# Tuning a nanobody against the RanBD1 domain

A tryptophan on a β-strand is the most distinctive residue of this site, which also takes in an acidic loop and a short loop containing proline and glycine. The target is the RanBD1 domain of mouse Ran-specific GTPase-activating protein, and the binder is a nanobody.

Target sequence: QFEPIVSLPEQEIKTLEEDEEELFKMRAKLFRFASENDLPEWKERGTGDVKLLKHKEKGTIRLLMRRDKTLKICANHYITPMMELKPNAGSDRAWVWNTHADFADECPKPELLAIRFLNAENAQKFKTKFEECRKEIEE

Starting nanobody: EVQLVESGGGLVQPGRSLTLSCAASGFTFSLNRMGWYRQAPGKQRELVAAIQYGEAKYADSVKGRFTISRDNAKNSIYLQMNSLRPEDTALYYCAAIKGLSNIPDYWGQGTQVTVSS

Predicted complex (target, then binder):
Amino acid sequence: QFEPIVSLPEQEIKTLEEDEEELFKMRAKLFRFASENDLPEWKERGTGDVKLLKHKEKGTIRLLMRRDKTLKICANHYITPMMELKPNAGSDRAWVWNTHADFADECPKPELLAIRFLNAENAQKFKTKFEECRKEIEE
Amino acid sequence: EVQLVESGGGLVQPGRSLTLSCAASGFTFSLNRMGWYRQAPGKQRELVAAIQYGEAKYADSVKGRFTISRDNAKNSIYLQMNSLRPEDTALYYCAAIKGLSNIPDYWGQGTQVTVSS
Repeated sequence: QFEPIVSLPEQEIKTLEEDEEELFKMRAKLFRFASENDLPEWKERGTGDVKLLKHKEKGTIRLLMRRDKTLKICANHYITPMMELKPNAGSDRAWVWNTHADFADECPKPELLAIRFLNAENAQKFKTKFEECRKEIEE
Repeated sequence: EVQLVESGGGLVQPGRSLTLSCAASGFTFSLNRMGWYRQAPGKQRELVAAIQYGEAKYADSVKGRFTISRDNAKNSIYLQMNSLRPEDTALYYCAAIKGLSNIPDYWGQGTQVTVSS
């Protein structure tokens, strides 16, 4: 009995996540520090699930975030030993960090990013896992 | 009690340079975004430059001429203003912005910069 593959569920876009283990997933809002249109300020970049993903063969770990609904990538970069999640004044549910090369857009760009969670407990869970990943990369 | 104290303003000729300083106290300085704003007579206060965690951003009207910097050990920020123009004449304010808001939570009293012949 041959079963036609008439409608495979979405093989449209390779995400490369098939080769990665999901170490962490949590809903968050992402911000980028930018000076577009004469306004050096935090700009909202997306809302969705932030993930920490470990490559099964290479052992590299990256942060990946996609926007709700569109699923377009709004953050995509490796975790490096030099990264540090810094507190954000006036908020116990957000972290700020620099990345030298984020691949969310076509060309990699250095960014100052911030991520805000539903509450302080979730923010701390993210920080704990992020720091575990960073230490693992340091080896 | 939060205090932001600006200094370094004055009267200068066009084309010259001036350095503004802002000393901060009463809050955890290193965690806050800091900025310089200015207000010319009859105009609204406008953002000139901002800095957070080593990333500096500027309004287009001052790019290439002004440089914001930060010394966390001295709880201070600075604005180096080069190639000054008469349109830079304004009262310059130091500001601290908490969180991811774009609205300053704290303001200094301002220091006057006047650029004229």

Every structure and binding outcome here is computed, and nothing is measured. Numbering runs sequentially along each chain, without an antibody scheme. Each variant is made from the best design so far, called the template, and compared with it.

## 1. R33V/Q52F

Compared with the starting template, the binder carrying R33V/Q52F shows a large gain in predicted affinity. In CDR2, Q52 hydrogen-bonds to the target's tryptophan, W42. F52 gives up that bond and lies against target F33, W42, N88, V96 and L112. In CDR1, V33 touches target F33 as the arginine does.

A phenyl ring plausibly suits this mostly nonpolar patch better than an amide, though the two replacements share the credit. Both carry forward.

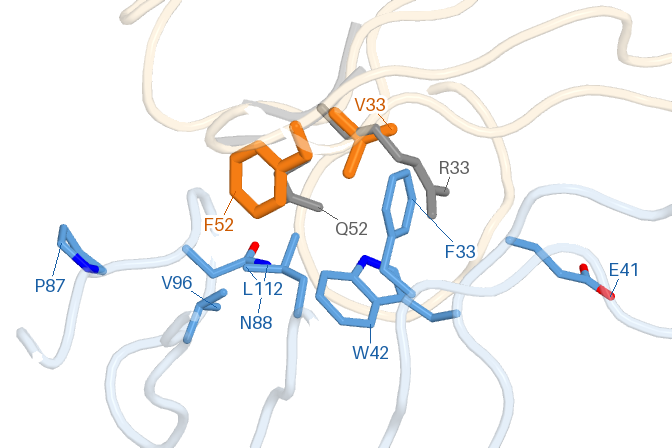
R33V/Q52F near target F33, W42, V96 and L112, with old side chains gray, new ones orange and target residues blue. These views use one predicted model apiece and draw its polar contacts as dashes; only those that persist from model to model count as bonds in the text.

## 2. F52H/G99R

The calculations indicate that F52H/G99R strongly disfavors complex formation. H52 gains a hydrogen bond to target N88 but loses target V96. In CDR3, the backbone of G99 hydrogen-bonds to target N88 and A89, whereas R99 only grazes that loop. A long side chain may prevent the close approach glycine allows, and the more polar ring may add to the cost.

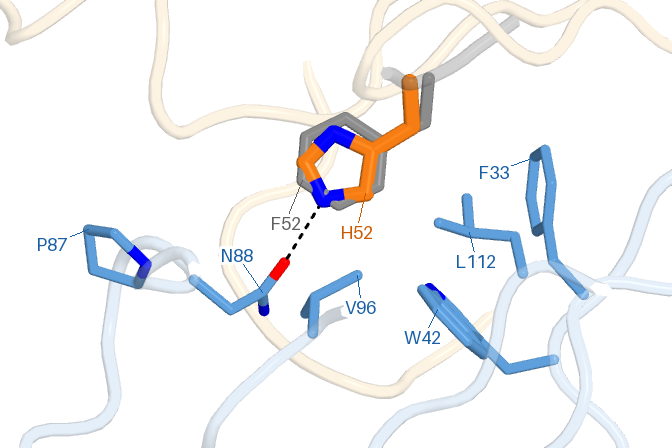
F52H among target F33, W42, N88, V96 and L112.

## 3. N32G/F52Q

As a variant of the template, N32G/F52Q is predicted to be a weaker binder. Binder position 32 only brushes target A89 either way. Q52 hydrogen-bonds to target W42 and N88 but lacks the ring's broad packing, and binder Y53 loses target L112. Hydrogen bonds seem a poor trade for nonpolar contact here, although glycine could also loosen CDR1.

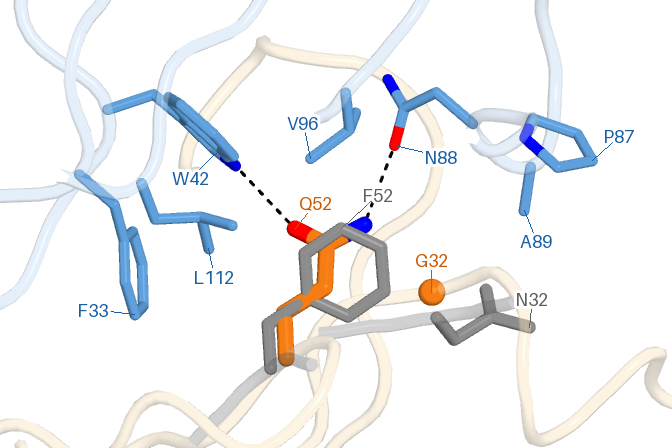
N32G/F52Q with target F33, W42, N88 and A89.

## 4. E55D/L100Y

Swap in E55D/L100Y and the modelled binder ends up much weaker. In the template, E55 rests against target F33 and L112, while L100 fits among target F31, W42, A114 and R116. The variant has no reliable bound structure, so its contacts are unknown. Tyrosine may be too bulky for the leucine's place, or aspartate too short to reach its partners.

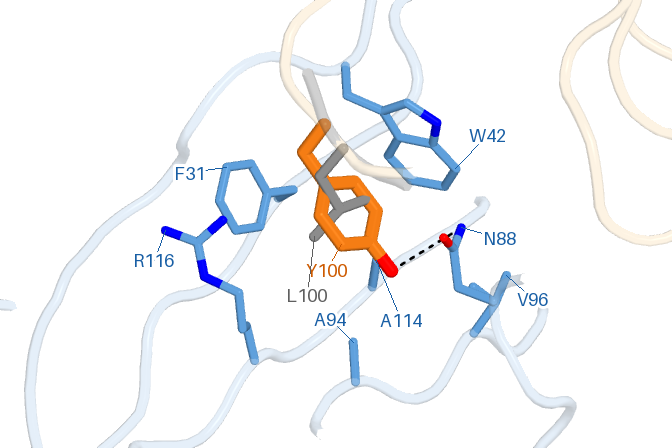
L100Y with target F31, W42, A114 and R116.

## 5. A50W/N102H

The predicted outcome for A50W/N102H, set against the template, is a large loss. Binder A50 sits just within reach of target F33 and P40, and binder N102 hydrogen-bonds to target E41 and the W42 backbone. The variant cannot be placed with confidence. Crowding by the indole and disruption of the asparagine's bonds are both reasonable guesses.

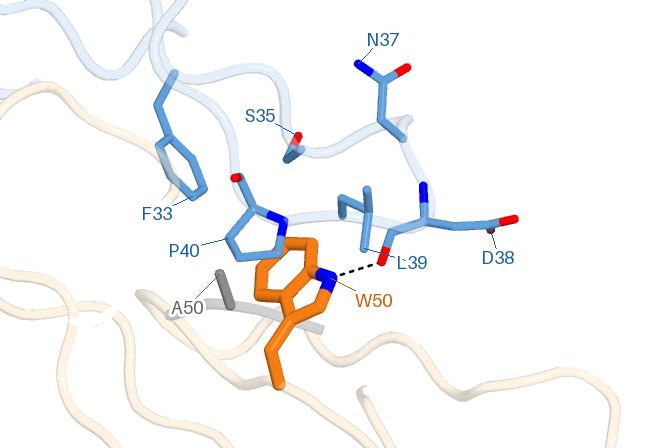
A50W beside target F33, S35 and the stretch from N37 to P40.

## 6. I103E

Relative to the template, the binder carrying I103E shows a loss of predicted affinity. Neither side chain at this CDR3 position makes lasting contact with the target, so the contacts do not explain the result.

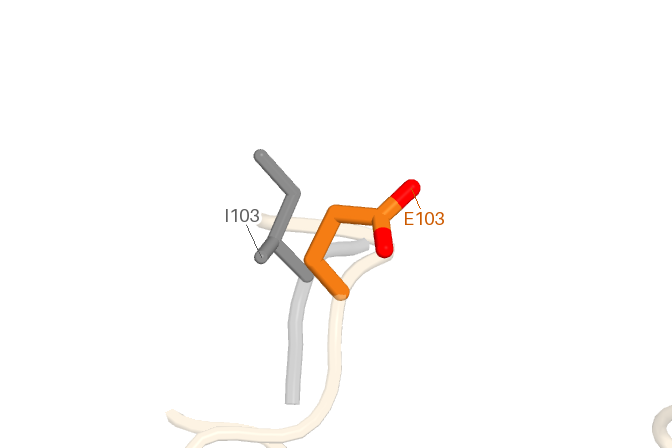
I103E, with no target residue near enough to draw.

## 7. K98V/N102D

By calculation, K98V/N102D heavily disfavors the complex. The template's K98 lies against target A89 and G90, and its N102 bonds to target E41. No trustworthy placement emerges for the variant. Aspartate would put a negative charge beside that glutamate, a likely penalty, but removing the lysine may matter too.

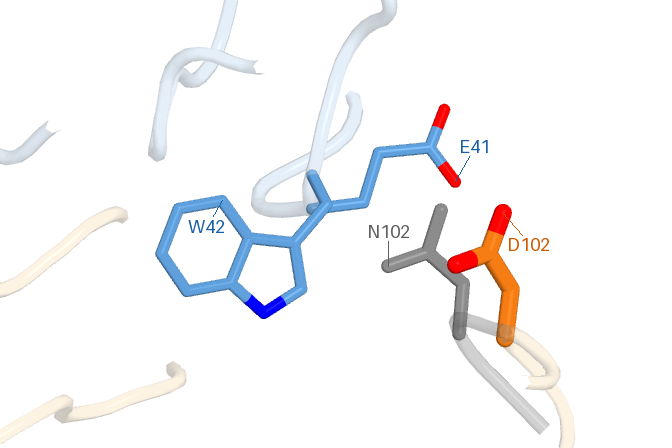
N102D near target E41 and W42, with the variant laid onto the earlier design's pose.

## 8. E55K

E55K is expected to bind far more weakly than the template. K55 keeps contact with target L112 but loses target F33, and the hydrogen bond from binder N102 to target E41 also disappears. As this replacement comes alone, the loss traces to position 55. Either the charge reversal or poorer packing could be responsible.

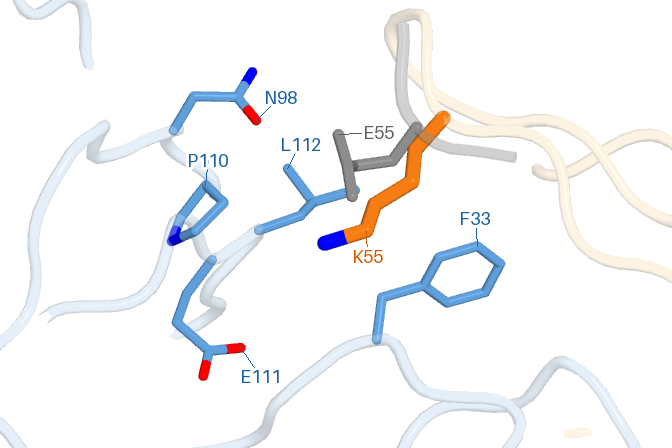
E55K with target F33, N98, E111 and L112.

## 9. V33Y/Y53G

With V33Y/Y53G, the binder comes out much weaker in the prediction. The template's Y53 covers target K86, V96 and L112 and hydrogen-bonds to the target P87 backbone, none of which glycine has a side chain to do. Tyrosine at binder position 33 also adds bulk next to target F33. Either could hurt, but the variant's binding geometry is too uncertain to tell.

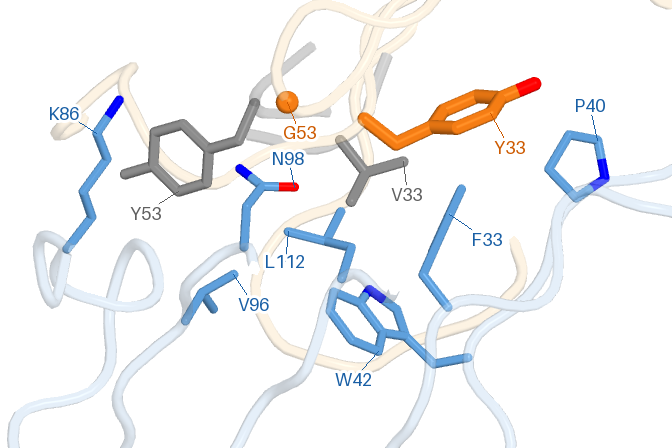
V33Y/Y53G with target F33, K86, V96 and L112.

## 10. K57G

For K57G, the computed outcome against the template is a gain. In CDR2, K57 lies along target F33, A34, S35 and P40, while G57 hardly reaches P40. Elsewhere, binder A50 settles against target P40, and binder K63 hydrogen-bonds to the target E36 backbone. Binder D60 parts from target D38, losing a backbone hydrogen bond but also separating two negative charges.

Removing the side chain probably lets the nanobody sit more comfortably against the acidic loop. K57G joins the template.

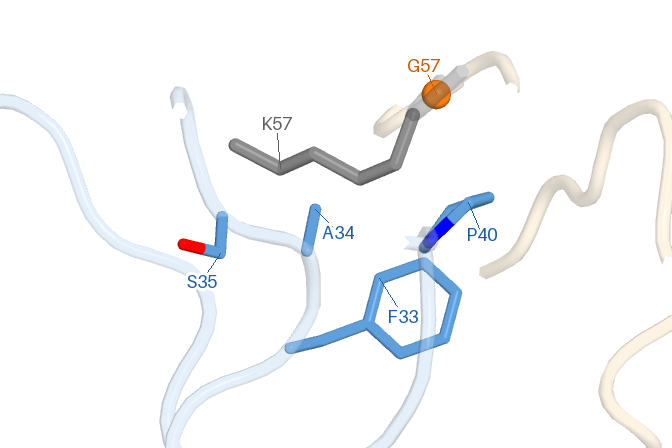
K57G beside target F33, A34, S35 and P40.

## 11. L31F/F52Y

Next to the template, the binder carrying L31F/F52Y shows a steep drop in predicted affinity. Binder F31 keeps the leucine's contacts with target P87 and A89. Y52 gains a hydrogen bond to target N88 but loses target L112, and binder G99 loses its own bond to N88. The added hydroxyl is the likelier culprit, though it is not tested alone.

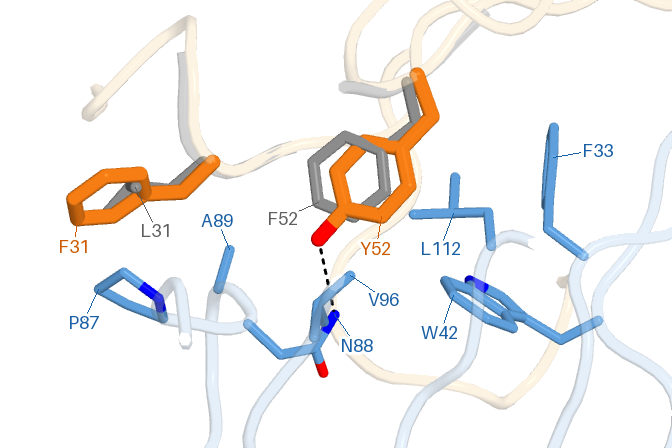
L31F/F52Y with target W42, P87, N88, A89 and L112.

## 12. L31Y/N32Y

The calculations indicate that L31Y/N32Y favors complex formation. Binder Y31 preserves the packing against target P87 and A89, along with the backbone hydrogen bond to A89. Binder Y32 rests on A89, which the asparagine only skims. Fuller coverage of this small loop may explain the gain, and both replacements enter the template.

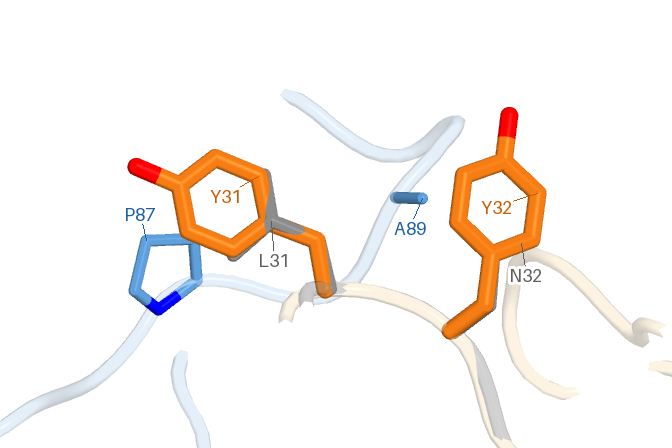
L31Y/N32Y beside target P87 and A89.

## 13. F52L/Y53F

F52L/Y53F is predicted to bind about as well as the template. L52 keeps target W42 and L112, trading V96 and N88 for F33. Binder F53 still covers target K86, V96 and L112, without the hydrogen bond to P87. Nonpolar packing appears to matter more than that bond or an aromatic ring at position 52. The template stays unchanged.

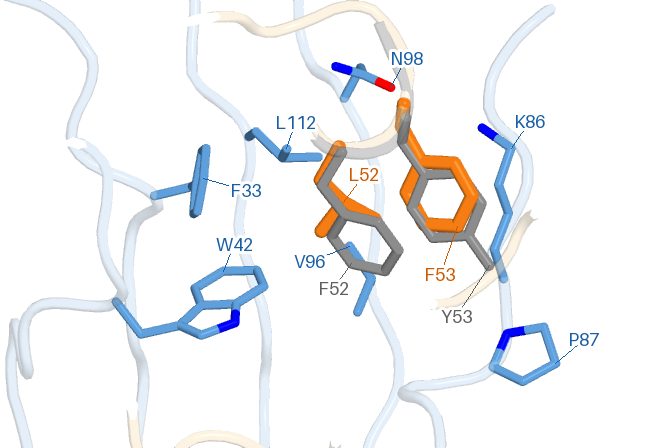
F52L/Y53F with target F33, W42, K86, V96 and L112.

## 14. Y58G/N102D

Put in Y58G/N102D and the binder is modelled as far weaker. Binder position 58 has only glancing contact with target D38 and P40 before and after. D102 loses the asparagine's packing and its bond to the target W42 backbone, and sits close to target E41. Charge repulsion would fit both variants containing N102D, although neither isolates it.

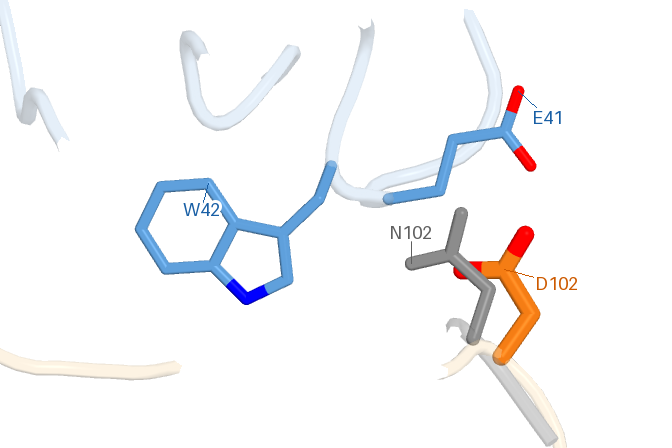
N102D beside target E41 and W42.

## 15. Y31E/F52T

Against the template, the predicted result for Y31E/F52T is a large loss. Binder E31 retains the contacts with target P87 and A89. T52 reaches target F33 and L112 but no longer W42, N88 or V96. Threonine is probably too small and polar for this patch, though the new charge in CDR1 may contribute.

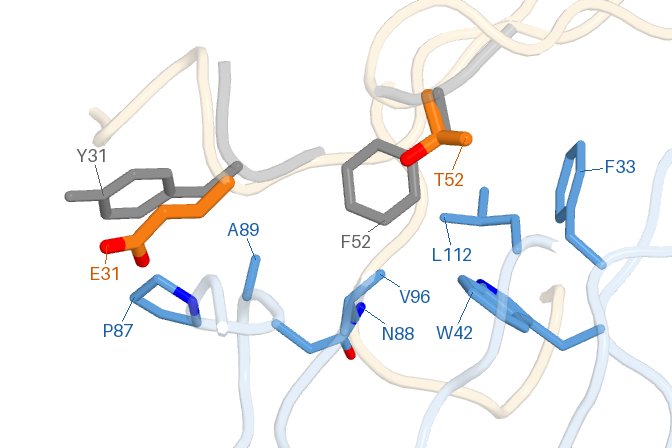
Y31E/F52T with target F33, W42, P87, A89 and L112.

## The resulting design

The best design is variant 12, which carries L31Y/N32Y/R33V/Q52F/K57G. It is predicted to bind far better than the starting nanobody, and its interface is modelled with confidence.

Final sequence: EVQLVESGGGLVQPGRSLTLSCAASGFTFSYYVMGWYRQAPGKQRELVAAIFYGEAGYADSVKGRFTISRDNAKNSIYLQMNSLRPEDTALYYCAAIKGLSNIPDYWGQGTQVTVSS

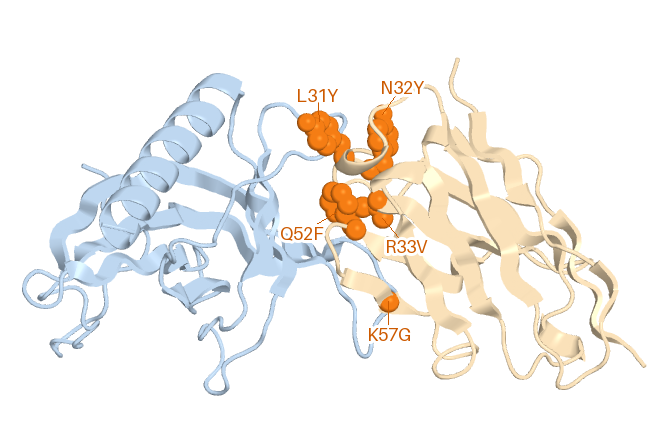
The whole final complex, with the target pale blue, the binder pale orange and side chains that differ from the start as orange spheres.

## What this target wants

The predictions favor nonpolar packing over target W42, V96 and L112. That means phenylalanine at binder position 52 with tyrosine at 53, or about equally leucine with phenylalanine. Every variant putting a polar group at 52 fares worse, although each includes a second replacement.

Along the target loop from P87 to G90, the favored binder has tyrosines at 31 and 32 and keeps G99 for its backbone hydrogen bonds. It also keeps L100 against target F31 and W42, E55 against target F33 and L112, and the neutral amide of N102 beside target E41. Near target F33 and P40, it uses small residues: valine at 33, alanine at 50 and glycine at 57.

Single replacements argue against lysine at binder position 55 and glutamate at 103. Less directly, paired replacements argue against an acid at 102, extra bulk at 33, 50, 99 or 100, and removing the ring at 53.